Engineer: The target is a Bacillus YopX protein domain-containing protein: MIKFNYFDEESNRMVSWSELCSNENFEIRAFEDGLFLFDMSRRDECGYEYEMKGTFYLFSGKKDMHNREIYDGHLMHVKGHSVPFIVTLQEGSFMLEAKDNTLSMALSPYQSDEIEIAGDIYQLV

The starting antibody Fv, numbered sequentially along each chain, is: VH: EVQLVESGGGLVQPGGSLRLSCAASEFTFSFYDMSWVRQAPGKGLEWVSVIYSGGSTDYADSVKGRFTISRDNSKNTLYLQMNSLRAEDTGVYYCARDIWGIFDYWGQGTLVTVSS VL: DIQMTQSPSSLSASVGDRVTITCQASQDIGTYLNWYQQKPGKAPKLLIFDSKKLPTGVPSRFSASGSGTDFTFTISSLQPEDIATYYCHQALDYPSTFGQGTRLEIK

The predicted pose of the binder on its target:
């Protein structure tokens, strides 16, 4: 299933897939160079539809031990390790990466009871 | 300043049980992972168990199946239930605030003695 | 499990001396290495985290460096209050493991 969260730079918050789908003012548009999110309640200074600034974070297809959906950009506890792992999408695969590539592992082999969402990359700072 | 205070240590016979408590204050307990670390008399430090803020846990092999770490966020308290105690479990037990494996604050410890 | 080997096991030095303690990991741990000070009868105290970083309030005479498998901890000018046992600690994998400790005494 293809779905994603969106980090809105202007409001500094993560917009869930549920909110992206339910907010009548949000419109996702596909262009040759990618996906973009528009706020149809606003116009830019030239009168065009307002393009939001942010980043899409794709759903990995996997859930953690609390049945929460794991997205690109999540911070994870991983059984057996004391360090944070960041979920990243690399070359078509979701990866778990520790700081400075000290460890890098594929996400797919982990069972739900081995992994737990601990936050996202915007909460690390 | 972060405060961690352990209690519940004592003398117990092999095969017995104890429950340790760690009272936390001066920080938002529910946001942090917590660990137990022990030290046998005259020996070095040994990590025992962690509980994450989200509730998942991990254990050293030497205690797995016998010890249970838990937390009550409403009481700002960390627990260690120790069953089937052995002589090698003797030592001072510290609770520590666990920041991705960094133990930045420690309690004063509570002594557990397992002896006939 | 990742084993941590400290050297020396004990050390005697004079006030004002430069003191160096080493720690070796059995495998690459990146910079996931901490140092703790434990004074007699007291709990350990964090002195260094992430190989070289000092928490607020730790005196600048303490320093450390290293990555991978070889790590060094230094007291630039030994003070009387530095009498303690010092532990290195790998924080990459559980079980997180400590060196056997280095007992530091003043001559």

Analyst: Every structure and change in binding here comes from prediction, not measurement.

Engineer: What do VH D33S and W100F do to this starting template?

Analyst: VH D33 grazes target H77, while VH W100, in CDR-H3, rests against target M76, H77, V83, P84 and A118. The variant is predicted to bind much more weakly. It has no reliable pose, but phenylalanine may be too small for that largely nonpolar patch.

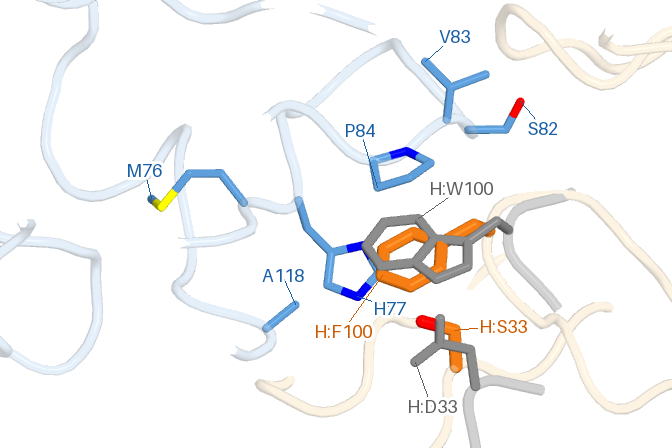
VH W100F and D33S, with old side chains gray, new ones orange, and target residues including H77, V83 and P84 blue. Only one of the repeated predictions is pictured each time, with dashes for its possible hydrogen bonds; a bond that most other predictions lack is treated as absent in the text.

Engineer: What about VL G30N and L92V?

Analyst: VL G30 brushes target T102. VL L92, in CDR-L3, hydrogen-bonds through its backbone to target S82 and contacts V83, T102 and L103. This pair is predicted to bind much more weakly. Its placement is uncertain; shorter, branched valine might fit poorly, or the loop might need glycine's flexibility.

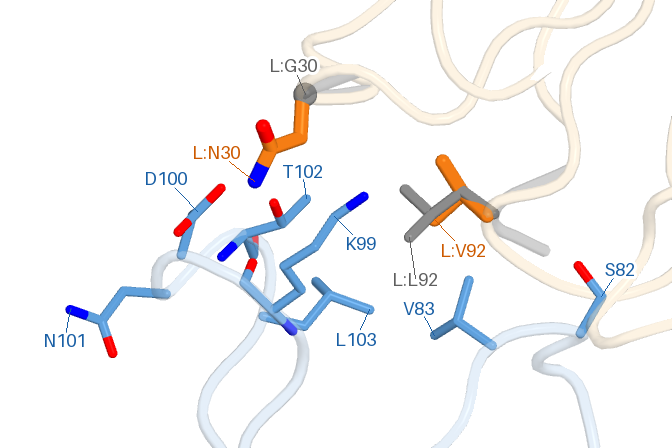
VL L92V and G30N, overlaid on the template's pose near target S82, T102 and L103.

Engineer: And VH G54Y with VL Y32F?

Analyst: The VH G54 backbone hydrogen-bonds to target H66. VL Y32, in CDR-L1, lies against target V83, K99 and T102 and bonds to K99's backbone. Predicted binding is much weaker, with no dependable pose. The missing hydroxyl or the bulk replacing glycine could be responsible.

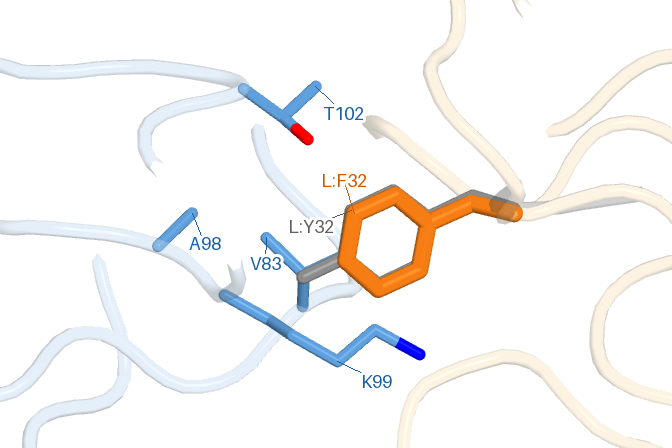
VL Y32F, overlaid on the template's pose beside target V83, K99 and T102.

Engineer: How do VL L92F and Y94I fare?

Analyst: VL L92 holds target S82 and V83, while VL Y94 lines target G80, H81 and S82, bonding backbone to backbone with G80. The variant is predicted to bind more weakly. Its contacts are uncertain, though reshaping these side chains may disturb CDR-L3's backbone bonds.

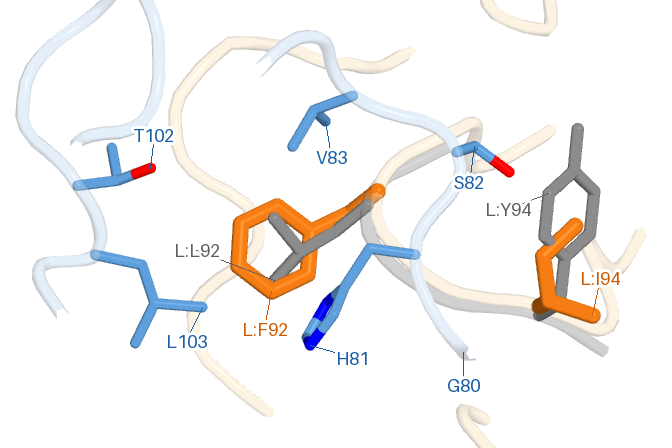
VL L92F and Y94I with target G80 through V83.

Engineer: Suppose the swaps are VL T31S and Y94F?

Analyst: VL T31 just reaches target K99, and VL Y94 follows the target's G80–S82 loop. Weaker binding is predicted. Only a methyl and a hydroxyl disappear, and without a trustworthy pose the cause stays open.

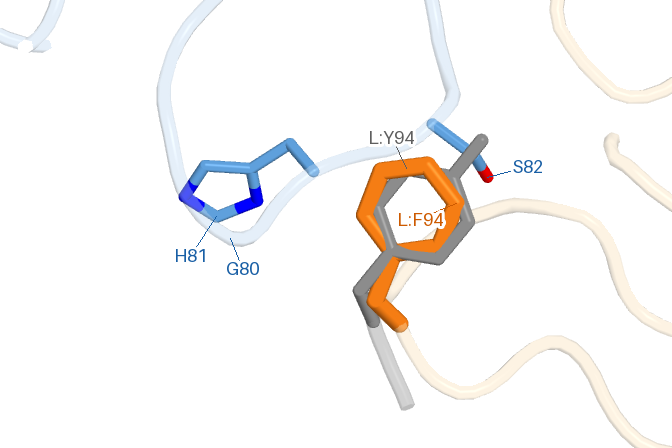
VL Y94F beside target G80, H81 and S82.

Engineer: What happens with VH D33E and Y52H?

Analyst: Both old residues meet target H77, VH D33 lightly and VH Y52, in CDR-H2, more fully. This variant is predicted to bind more tightly and becomes the template. VH H52 keeps the packing and adds a hydrogen bond to H77, while VH E33 has no steady contact. VH W100 gains target L75, and VL L92 loses target T102. A compact polar ring may suit H77, but neither swap is isolated.

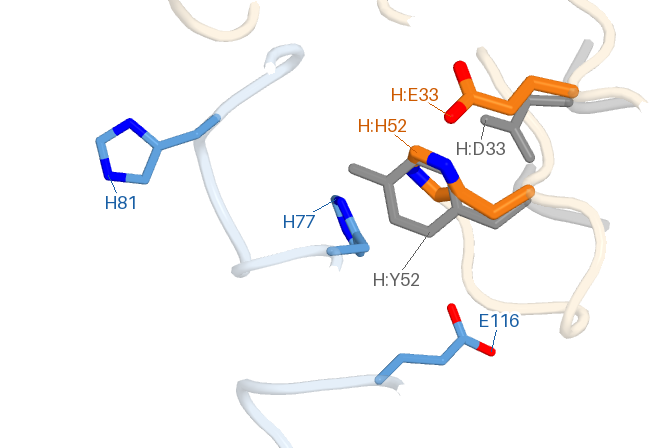
VH Y52H and D33E near target H77, H81 and E116.

Engineer: And VH H52Y with VL K53R?

Analyst: VH H52 bonds to target H77, and VL K53 sits near the like-charged target K99. The variant is predicted to bind much more weakly. VH Y52 still touches H77 but bonds to target H81's backbone, VH E33 now bonds to H77, and VL R53 has no lasting contact. These contacts don't explain so large a drop.

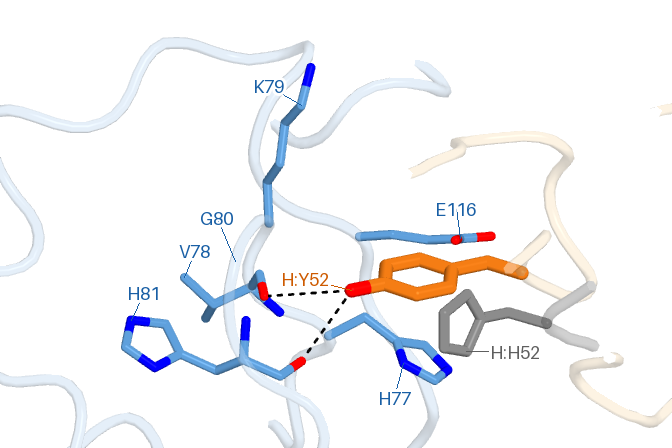
VH H52Y with target H77 through H81 and E116.

Engineer: What about VH F31K and D58Y?

Analyst: VH F31 has no steady target contact, and VH D58, in CDR-H2, skims target K79 and G80. The pair is predicted to bind more tightly, so both swaps join the template. VH Y58 hydrogen-bonds to G80's backbone and VH K31 stays unengaged, while VH S56 loses target M65 and E116. Tyrosine's reach may help, though the lysine could contribute indirectly.

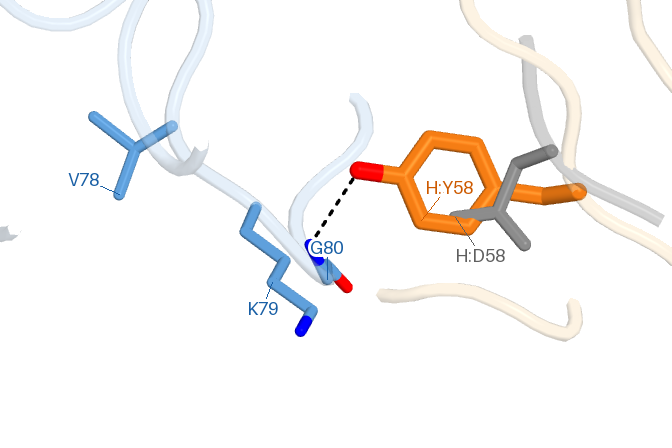
VH D58Y beside target V78, K79 and G80.

Engineer: What follows from VH Y58F and VL Y32F?

Analyst: These tyrosines bond to the target backbone at G80 and K99, respectively. Without their hydroxyls, the antibody is predicted to bind much more weakly. VH F58 loses steady contact, and VL F32 still packs against the target but lacks the bond. New bonds elsewhere, to target E116 and D100, apparently cannot compensate.

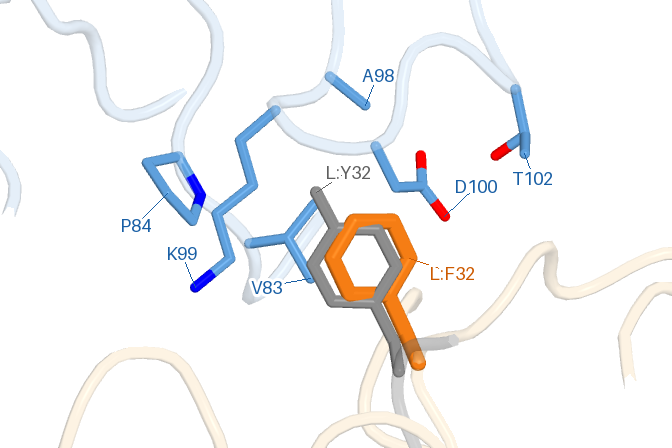
VL Y32F among target V83, A98, K99 and D100.

Engineer: How about VH Y58R with VL I29V?

Analyst: VH Y58 bonds to target G80, and VL I29 grazes target T102. This one is predicted to bind more weakly. VH R58 only brushes target K79, VL V29 has no steady contact, and VL Y32 loses packing against target K99 and T102. Although VH S56 regains its contacts, trading the G80 bond for a positive charge near K79 may be costly.

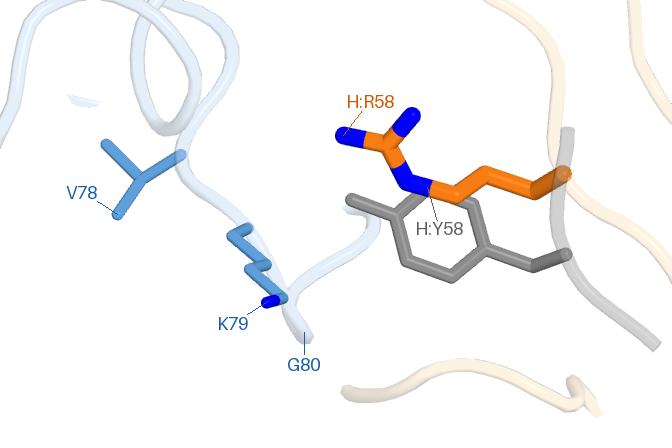
VH Y58R near target V78, K79 and G80.

Engineer: And VH Y58L with VH W100Y?

Analyst: VH Y58 supplies the bond to target G80, and VH W100 covers target L75, H77, V83, P84 and A118. Much weaker binding is predicted. VH L58 disengages, and VH Y100 keeps only H77 and P84. Those losses probably outweigh new CDR-H2 bonds to target E116.

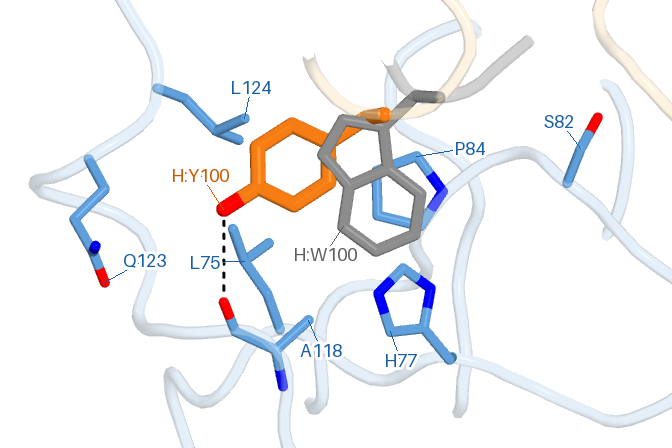
VH W100Y with target L75, H77, P84 and A118.

Engineer: What do VL A91R and L92Y do?

Analyst: Both old backbones bond to target S82, and VL L92 also touches target V83 and L103. The variant is predicted to bind much more weakly. Each position keeps a bond to S82, but VL Y92 loses the backbone-to-backbone one and the V83 contact. VL D50's salt bridge to target K99 also disappears, suggesting that the added bulk shifts VL.

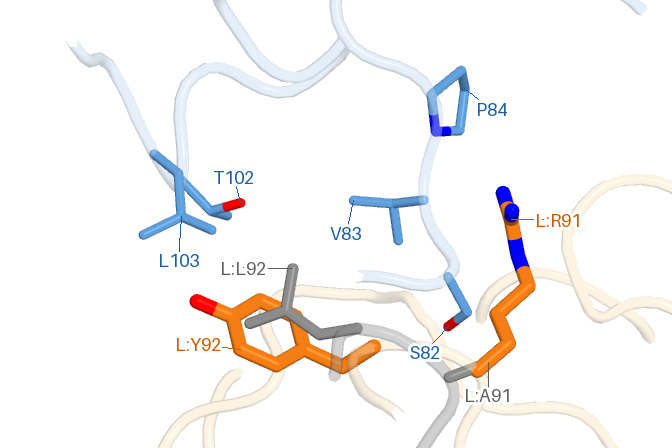
VL L92Y and A91R beside target S82, V83 and L103.

Engineer: What about VH H52Y and W100S?

Analyst: In this template VH H52 simply rests on target H77, and VH W100 spans the nonpolar patch. Together the swaps are predicted to make it bind much more weakly. VH Y52 and Y58 both bond to H77, but VH S100 scarcely reaches target S82 and P84. Losing tryptophan's broad surface is the likely cost.

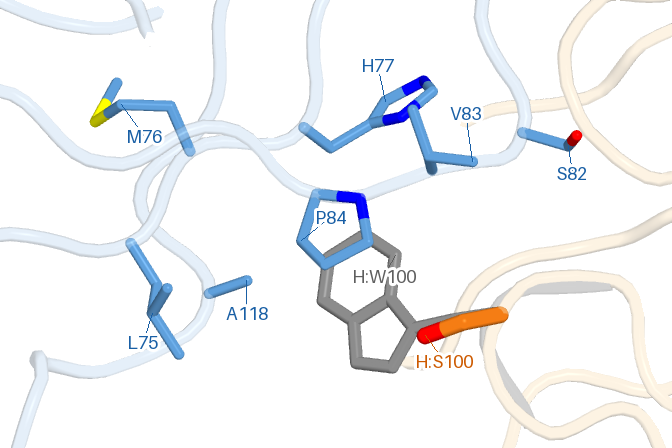
VH W100S with target L75, H77, V83, P84 and A118.

Engineer: And VH G54S with VL L92I?

Analyst: VH G54 lightly touches target H66 and E116, while VL L92 engages target S82, V83 and L103. The variant is predicted to bind more weakly. VL I92 retains those contacts, and VH S54 and S56 gain bonds to E116, so the contacts leave the decline unexplained.

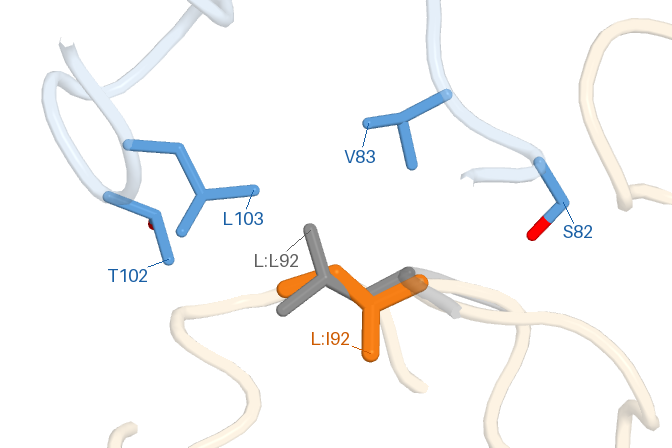
VL L92I near target S82, V83 and L103.

Engineer: How do VL I29H and Y32M fare?

Analyst: VL I29 skims target T102. VL Y32 lies against target V83, A98, K99 and T102 and bonds to K99's backbone. The prediction is much weaker binding, with no reliable pose. Methionine lacks both ring and hydroxyl, which may matter, though histidine could also distort CDR-L1.

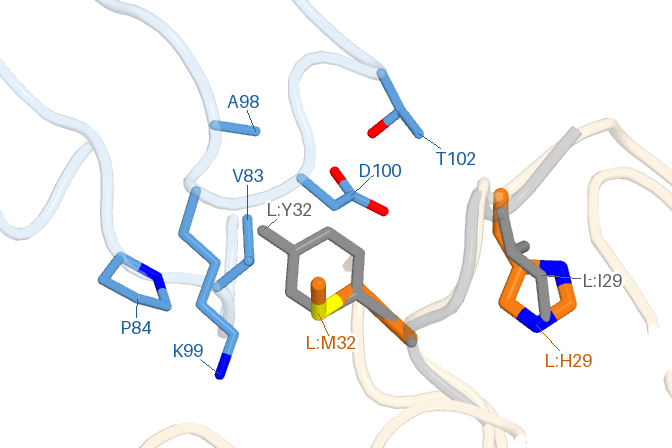
VL Y32M and I29H among target V83, A98, K99 and T102.

Engineer: Which design is best overall?

Analyst: The template carrying VH F31K, D33E, Y52H and D58Y is predicted to bind much more tightly than the start, with moderate confidence in its modelled interface. Its sequence is: VH: EVQLVESGGGLVQPGGSLRLSCAASEFTFSKYEMSWVRQAPGKGLEWVSVIHSGGSTYYADSVKGRFTISRDNSKNTLYLQMNSLRAEDTGVYYCARDIWGIFDYWGQGTLVTVSS VL: DIQMTQSPSSLSASVGDRVTITCQASQDIGTYLNWYQQKPGKAPKLLIFDSKKLPTGVPSRFSASGSGTDFTFTISSLQPEDIATYYCHQALDYPSTFGQGTRLEIK

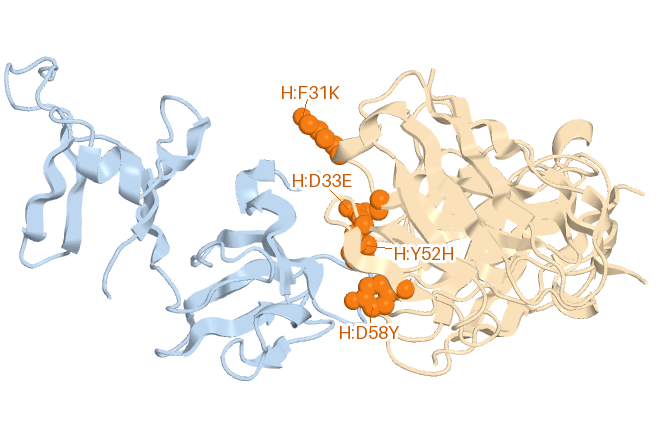
The final complex, with the target pale blue, the binder pale orange and side chains differing from the start as orange spheres.

Engineer: What does this target want from a binder?

Analyst: The predictions favor a broad aromatic, VH W100, over target L75, H77, V83, P84 and A118, with VH H52 and E33 beside H77. They favor tyrosines at VH 58 and VL 32, bonding to the target backbone at G80 and K99. CDR-L3 holds target G80–S82 largely through backbone bonds, with small VL A91, leucine at VL 92 and tyrosine at VL 94, while acidic VL D50 pairs with target K99.

They disfavor shrinking VH W100, removing those tyrosine hydroxyls, or putting bulkier or beta-branched residues at VL 92. Extra bonds to target E116 do not rescue such variants. Because the swaps come in pairs, each single-position preference remains an inference.